A small protein surface made of methionines, a proline and exposed backbone poses an awkward chemical problem: its nonpolar groups give a partner little sense of direction, while its polar groups are already satisfied by water. The bacterial TM0996/MTH895 family glutaredoxin-like protein presented such a surface to a designed nanobody. All structures and effects on binding described here were predicted by computation, and none was measured.

The target sequence was: MEIKVLGTGCNNCKKTKAVVADAIKELGLDVAVTEVQDIPSIMAYGVMSTPAIVIDEKVVSTGRVPAKSQVIQMIRQAS

The starting nanobody, numbered sequentially along its chain rather than by an antibody scheme, was: QVQLVESGGGLVQPGGSLRLSCAASGFTFRDYLTIWVRQAPGKGPEWIAYIYYGEPYYRDDSTKGRFTISRDNAKNTLYLQMTSLKPEDTALYYCARPEERDDMRFYRGPGTQVTVSS

Co-folded model of the target and the binder:
């Protein structure tokens, strides 16, 4: 399982990374979170807004900071 | 102030061609990423193509090589040449650039309507 946070380092991008990290820790997973910050790589996922969350190359969230419970659900549905 | 003004849209038959223009002002055009975006009725916005450090990038699943982006920095103008137009290409087409170094928000123009219908 690969989890990525797309964003250029804005405040909401940082919050999203933190929420994703907390969700991973609560689930007891050993999964690294990759940040994608360069424009061509972010655009290649087809998103029009950030922060975005990508799990196994699928965009699961865009344009908002999700709640931890929502991120946990996104991870469980991808497993 | 930043301005982006699109033109060149219209009603065309399937298989037709259009060339869209985006006239930019109020900023140093060559310094900014600029993007063609479309939005069909009832759908979210979809980027189509952009130029980044002189290189074109295309969203290959949406255009299938029918669209060509180009940029004239001397005229502060971004172009989109569209060919082999299909009814599913019907949308409002607009250009956008990042608001600042934070590229999560965009200035955009009012757009130009492209309607592909018999």
């Amino acid at each position: 399982m690969e989890i990525k946070v797309l964003g250029t380092g804005c405040n909401n991008c940082k919050k999203t990374k933190a929420v994703v990290a907390d969700a991973i820790k609560e689930l007891g997973l050993d999964v690294a979170v990759t940040e994608v910050q360069d424009i061509p790589s972010i655009m290649a996922y087809g998103v029009m807004s950030t922060p975005a969350i990508v799990i196994d190359e699928k965009v699961v969230s865009t344009g908002r900071v999700p709640a931890k419970s929502q991120v946990i659900q996104m991870i469980r549905q991808a497993s | 102030q930043v301005q982006l003004v699109e033109s060149g849209g219209g009603l065309v038959q399937p298989g037709g061609s259009l060339r869209l223009s985006c006239a930019a002002s109020g900023f140093t055009f060559r310094d900014y990423l600029t993007i063609w975006v479309r939005q069909a009725p009832g759908k979210g916005p979809e980027w189509i193509a952009y130029i980044y450090y002189g290189e074109p990038y295309y969203r290959d699943d949406s255009t299938k090589g029918r669209f060509t982006i180009s940029r004239d920095n001397a005229k502060n103008t971004l172009y989109l040449q569209m060919t082999s137009l299909k009814p599913e290409d019907t949308a409002l087409y607009y250009c956008a650039r990042p608001e600042e170094r934070d590229d999560m928000r965009f200035y955009r123009g009012p757009g130009t309507q492209v309607t592909v219908s018999s």

The site combined a target helix bearing Ile39, Pro40 and Met43 with a loop running from Gly46 to Thr50. The nanobody met the helix with its CDR2 tyrosines: Tyr50 lay against Met43, Tyr52 against Ile39 and Pro40, and Tyr57 against Pro40. Its framework residues Val37 and Trp47 covered target Met48, and Trp47 also hydrogen-bonded to the backbone of target Met43. From CDR3, Met104 reached target Thr50. This design was the first lead, and each mutant was made from the current lead and compared with it.

The first mutant combined Tyr50 to Phe with Asp102 to Ser and was predicted to be harmless, with no clear gain. Phe50 kept the contact with target Met43 and added Pro40, while Ser102 grazed target Thr8 without the aspartate's faint contact with Cys10. The hydroxyl at position 50 thus appeared dispensable, at least in this pairing. Neither mutation was kept.

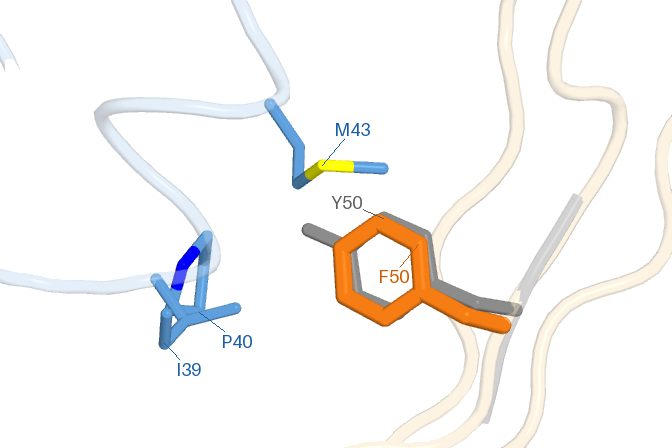
Tyr50 to Phe is shown with the old side chain in gray, the new one in orange, and target Ile39, Pro40 and Met43 in blue. Dashes in these pictures mark polar contacts in a single prediction; the text counts only contacts that most of the models share.

Phe29 to Ile in CDR1, together with Pro98 to Asp in CDR3, outperformed the starting design in silico. Neither position touched the target consistently before or after, yet binder Met104 gained contacts with target Met43, Val47 and Met48. Replacing a proline frees the backbone and may have let CDR3 settle differently, although the credit could not be assigned to either mutation. The double mutant became the current lead.

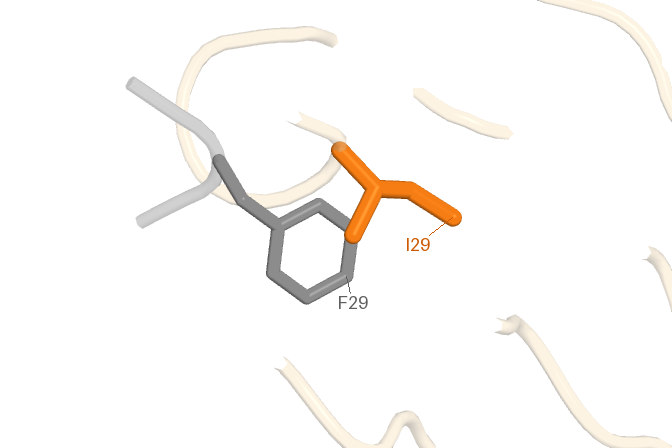
Phe29 to Ile is shown with no target residue near enough to draw.

Pairing Ile35 to Leu with Met104 to Asn was predicted to be very harmful. Ile35 had only brushed target Met43, whereas Met104 had lain among target Ile42, Met43 and Val47 through Thr50, with a backbone hydrogen bond to Thr50. The mutant could not be placed reliably on the target. A polar amide in those largely nonpolar surroundings was a plausible cause, though Leu35 may have contributed.

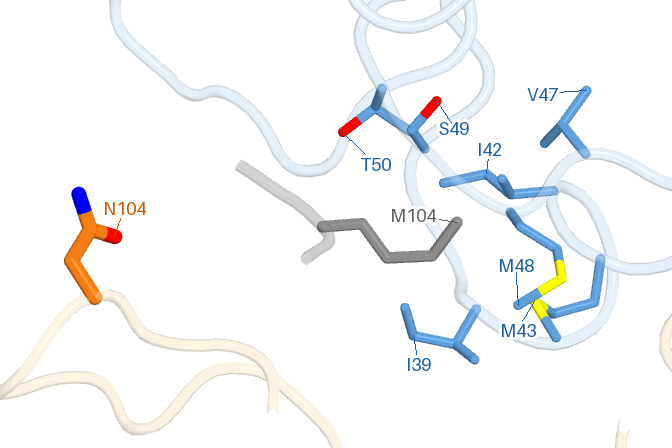
Met104 to Asn is overlaid on the earlier design's pose, among target residues including Ile42, Met43, Met48 and Thr50.

Tyr57 to Gly left the nanobody less likely to bind, by the model. The tyrosine had rested on target Pro40, and without it the binding geometry was uncertain. Aromatic faces pair well with proline rings, so the cost may have come from losing that surface, or from the flexibility that glycine brought to CDR2.

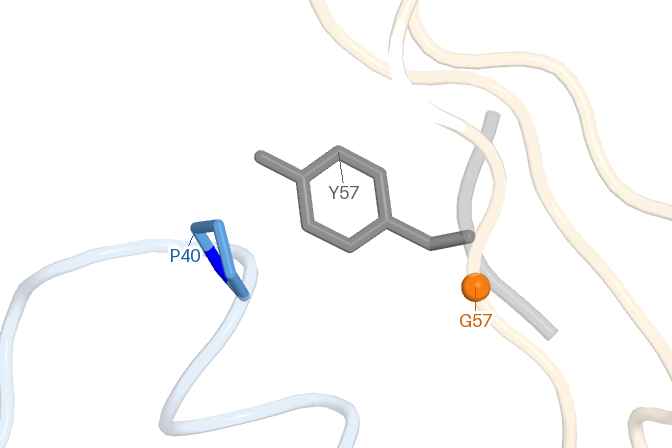
Tyr57 to Gly appears beside target Pro40.

Met104 to Thr, made alone, underperformed badly in silico. The methionine's broad contact with the target's helix and loop gave way to a complex with no dependable arrangement. Threonine is both shorter and more polar, and this mutant by itself could not tell which difference mattered.

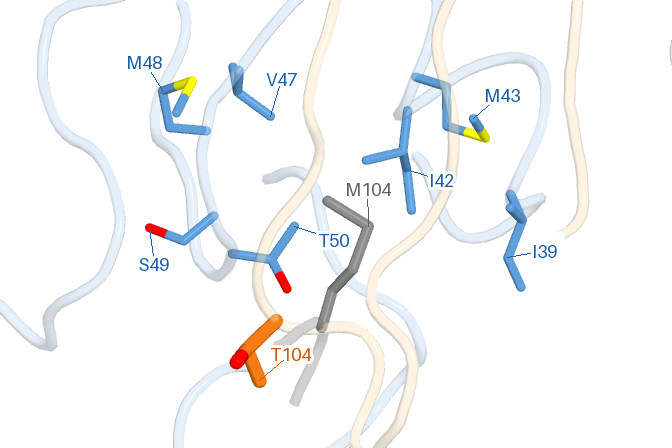
Met104 to Thr is drawn with target Ile39, Ile42, Met43 and Val47 through Thr50.

With Tyr52 changed to Phe, binding became far less likely, by the model. Tyr52 had covered target Ile39 and Pro40, and although the ring remained, no trustworthy complex emerged. The result pointed to a role for the hydroxyl, but the contacts included no hydrogen bond from it to the target and did not explain the loss.

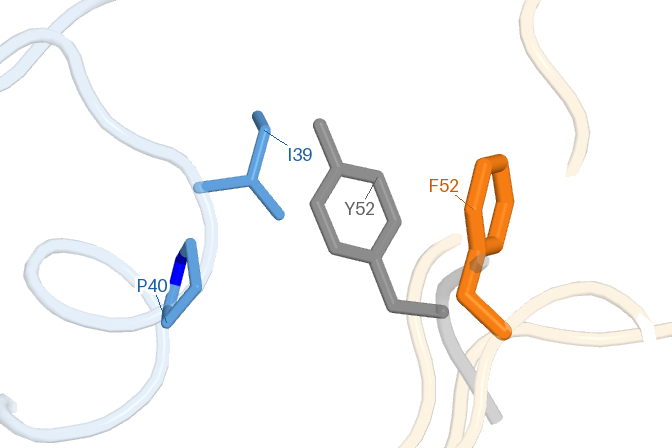
Tyr52 to Phe is seen next to target Ile39 and Pro40.

Tyr52 to Asp was predicted to be severely harmful. The fit against target Ile39 and Pro40 was replaced by no clear binding mode. Aspartate removed the ring and set a charge beside hydrocarbon, where shedding water is costly. Like phenylalanine, it also lacked the tyrosine's distant hydroxyl.

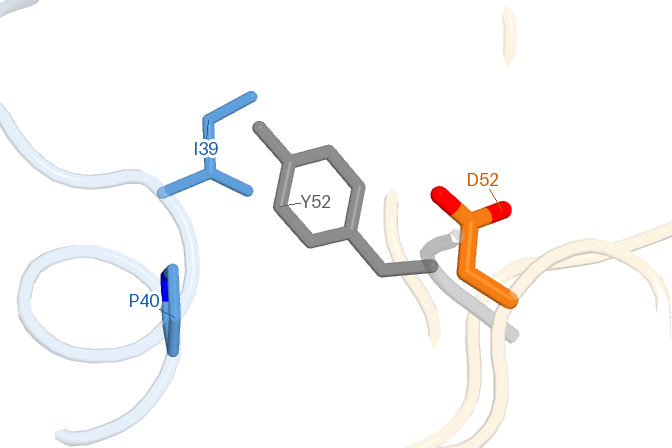
Target Ile39 and Pro40 are drawn alongside the Tyr52 to Asp mutation.

Met104 to Val outperformed the current lead in silico. Valine gave up the methionine's reach to target Ile42, Met43, Val47 and Met48, but stayed against Ser49 and Thr50. It kept the backbone hydrogen bond to target Thr50 and added one directly between the two main chains, while binder Phe106 came into contact with target Met43. A compact, branched residue that favors extended backbone may have helped the chains pair. Since threonine has almost the same shape, its poor showing now looked like a matter of polarity more than length. Val104 was carried forward.

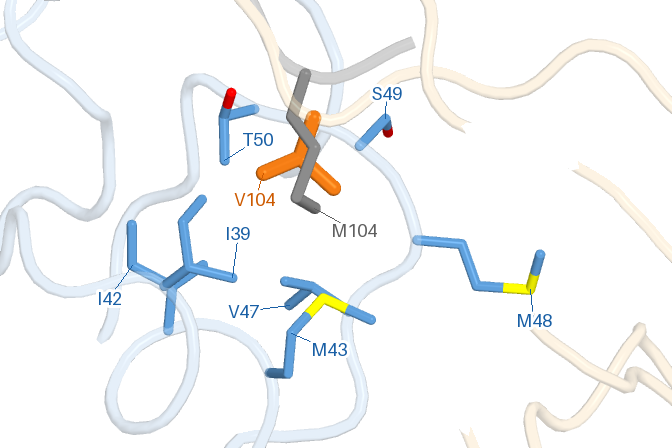
Met104 to Val is shown among target residues including Met43, Met48, Ser49 and Thr50.

Changing Val104 to Phe made binding less likely, by the model. Phenylalanine still touched target Ser49 and Thr50, but the hydrogen bonds to Thr50 disappeared, as did the contact of binder Phe106 with target Met43. Nonpolar character was apparently not enough, perhaps because the rigid ring held the backbones apart.

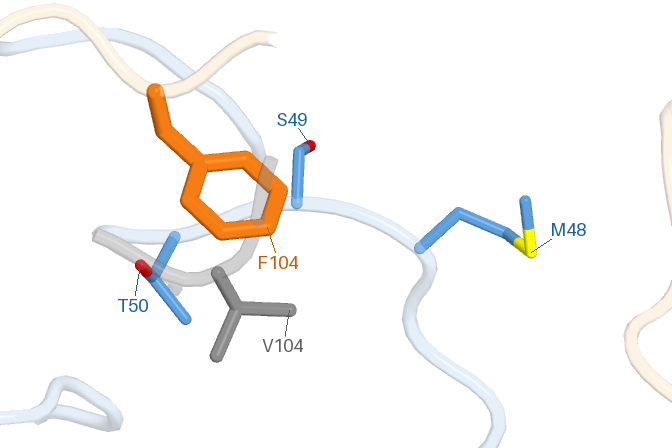
Val104 to Phe is shown near target Met48, Ser49 and Thr50, with the old binder laid onto the new pose.

Tyr50 to Asn underperformed by a wide margin in silico. The ring had leaned on target Met43, and the mutant found no well-defined position. Methionine's polarizable sulfur and methyl group associate readily with aromatic rings, for which a small amide was probably a poor substitute.

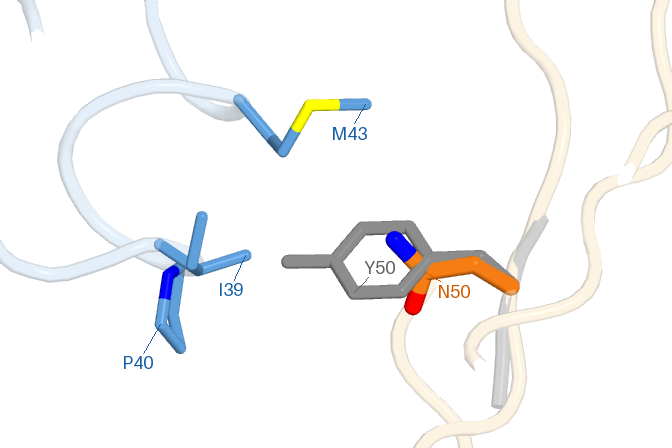
Tyr50 to Asn is superimposed on the earlier design's pose beside target Ile39, Pro40 and Met43.

Arg105 to Thr, in CDR3, was predicted to be harmful. Arginine had made only glancing contact with target Met48, and threonine made no lasting contact at all. Elsewhere, binder Leu33 and Tyr50 gained contact with target Ile39, while Phe106 lost target Met43. This suggested a shift across the interface in which the gains did not repay the loss.

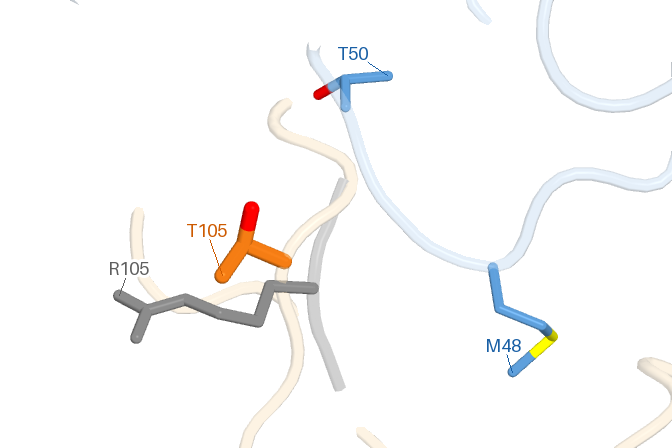
Arg105 to Thr appears with target Met48 and Thr50.

The Arg105 to Asp mutant was much less likely to bind, by the model. Its placement on the target was unresolved, and losing a light touch on target Met48 hardly accounted for that. Reversing the positive charge had cost more than removing it, which hinted at an electrostatic role, possibly within a CDR3 that already carried several acidic residues.

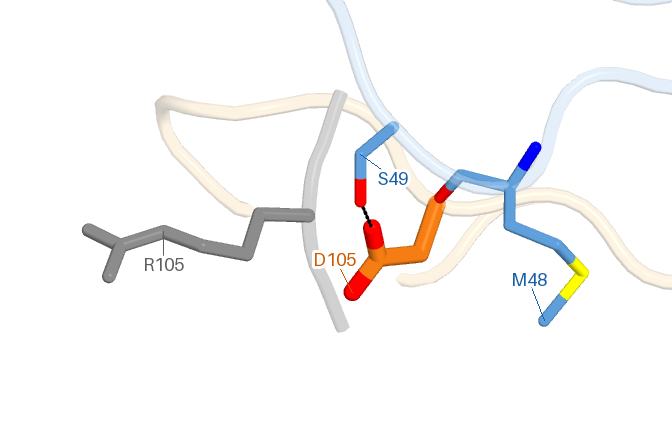
Arg105 to Asp is drawn near target Met48 and Ser49.

Tyr50 to Trp combined with Arg105 to Tyr underperformed greatly in silico. The original residues had met target Met43 and, faintly, Met48, but the mutant gave no reliable structure to compare. The indole may have been too bulky, although other replacements of Arg105 had been costly on their own.

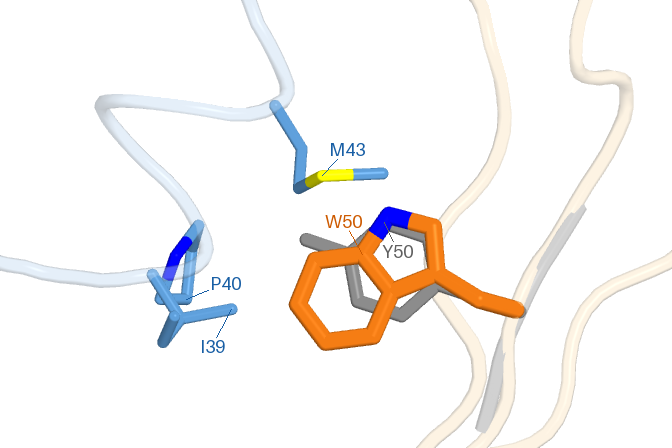
Tyr50 to Trp is laid onto the earlier design's pose with target Ile39, Pro40 and Met43.

Leu33 to Tyr, accompanied by Tyr50 to Trp, was predicted to be highly harmful. Leu33 had skimmed target Ile39, a helical turn from where Tyr50 met Met43, and the enlarged pair yielded no convincing complex. Crowding against the helix was a reasonable inference, but tryptophan was never tested alone.

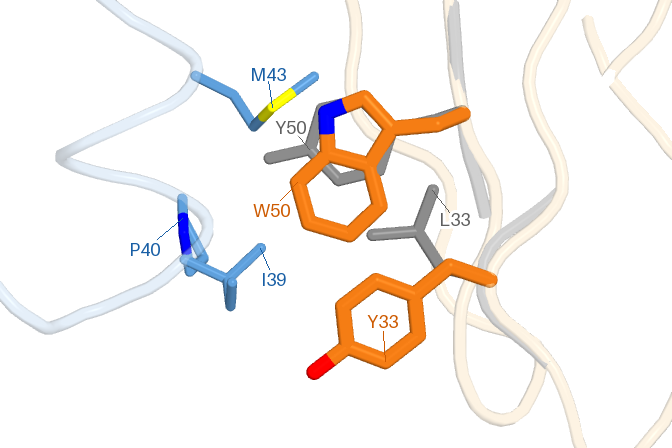
Tyr50 to Trp and Leu33 to Tyr are overlaid on the earlier design's pose near target Ile39, Pro40 and Met43.

A mutant carrying Tyr50 to Arg and Asp103 to Glu was far less likely to bind, by the model. Tyr50 had contacted target Met43 and Asp103 target Cys10, and the new residues could not be located with confidence. A charge beside the methionine or a longer acid beside the cysteine could each have been responsible.

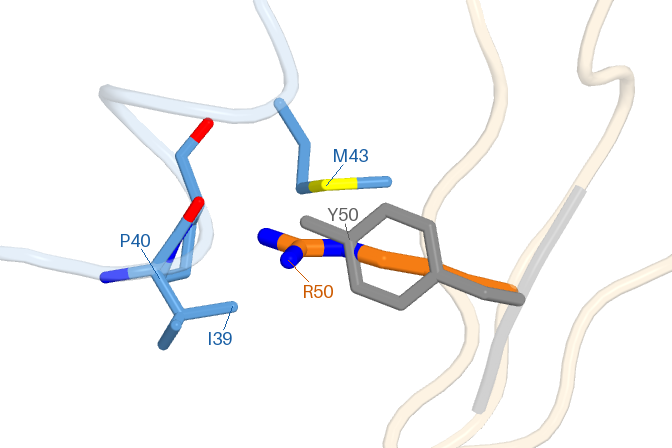
Tyr50 to Arg is placed on the earlier design's pose beside target Ile39, Pro40 and Met43.

Tyr50 to Leu underperformed sharply in silico. Leucine offered target Met43 a nonpolar partner, yet no settled binding mode remained. With phenylalanine the only replacement tolerated, the position seemed to need a flat aromatic ring of about that size.

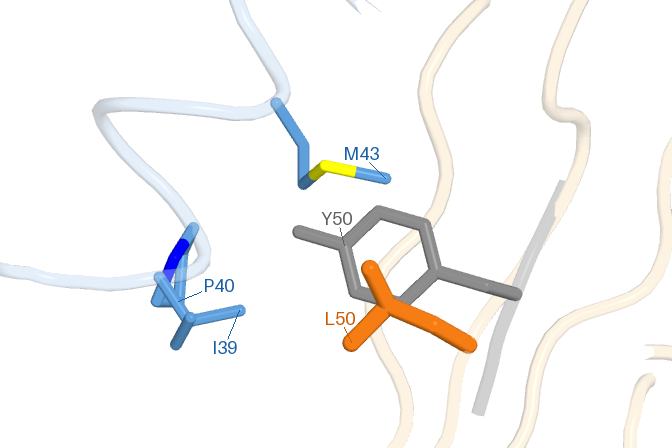
Tyr50 to Leu is shown with target Ile39, Pro40 and Met43.

Val104 to Asn was predicted to be strongly harmful. Valine's close fit to target Ser49 and Thr50 gave way to an ill-defined complex. This time asparagine acted without a second mutation, supporting the inference that small polar side chains did not suit the position, perhaps because they were costly to bury or competed for backbone hydrogen bonds.

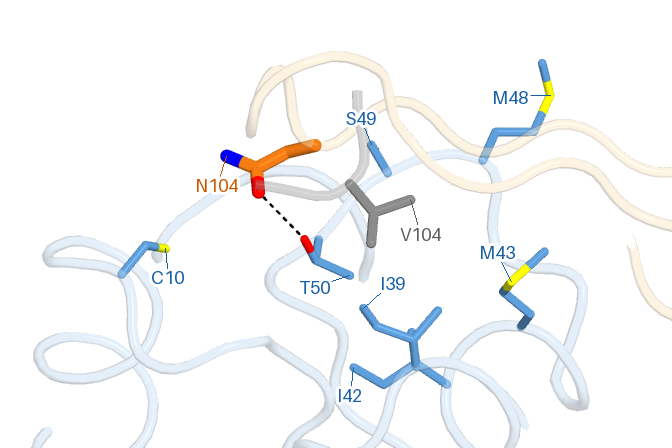
Val104 to Asn is drawn among target residues including Cys10, Met43, Ser49 and Thr50.

Asp98 to Leu made the nanobody far more likely to bind, by the model. Neither residue had a persistent contact with the target, so direct contacts did not explain the gain. Leucine may have supported CDR3 from within, or relieved repulsion among the loop's acidic residues. The mutation was kept.

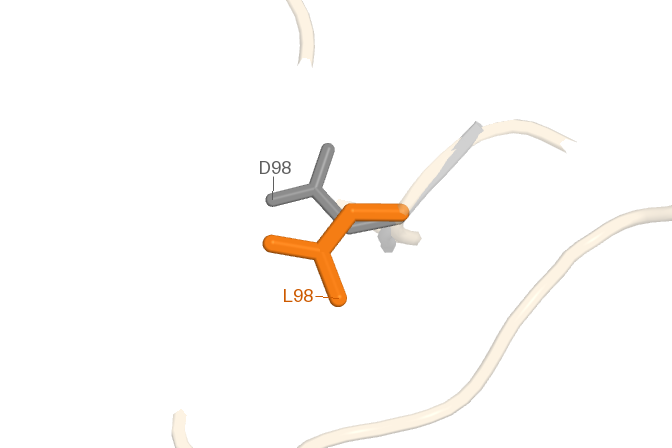
Asp98 to Leu is shown without target residues, none being close enough to draw.

That mutant was the best design overall and far outperformed the starting nanobody in silico, differing from it by Phe29 to Ile, Pro98 to Leu and Met104 to Val. Its sequence was: QVQLVESGGGLVQPGGSLRLSCAASGFTIRDYLTIWVRQAPGKGPEWIAYIYYGEPYYRDDSTKGRFTISRDNAKNTLYLQMTSLKPEDTALYYCARLEERDDVRFYRGPGTQVTVSS

Its confidently predicted interface retained the original framework and CDR2 contacts, with binder Pro45 also resting on target Met48. In CDR3, Asp102 and Asp103 lay against target Cys10, and Asp102 made a backbone hydrogen bond to target Thr8. Val104 paired with target Thr50, Arg105 hydrogen-bonded to the backbone of target Gly63, and Phe106 spanned target Met43 and Met48.

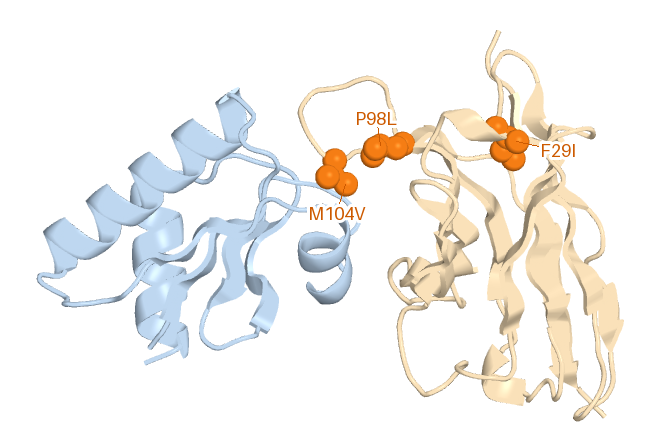
The whole final complex is shown with the target in pale blue, the binder in pale orange and the side chains that differ from the start as orange spheres.

The predictions favored a binder that met the target's helix with aromatic rings: tyrosine or possibly phenylalanine at position 50, and tyrosine at 52 and 57. Binder Val37, Pro45, Trp47 and Phe106 supplied nonpolar cover for target Met48, although none was varied. Along the target's loop, the preference was for a compact nonpolar residue at 104 that allowed backbone pairing, followed by arginine at 105. Behind the interface, leucine was much preferred to aspartate at 98. The changes to avoid, by the model, were losing the ring at 50 or 57, losing the hydroxyl at 52, placing a small polar residue or a bulky ring at 104, and removing or especially reversing the charge at 105.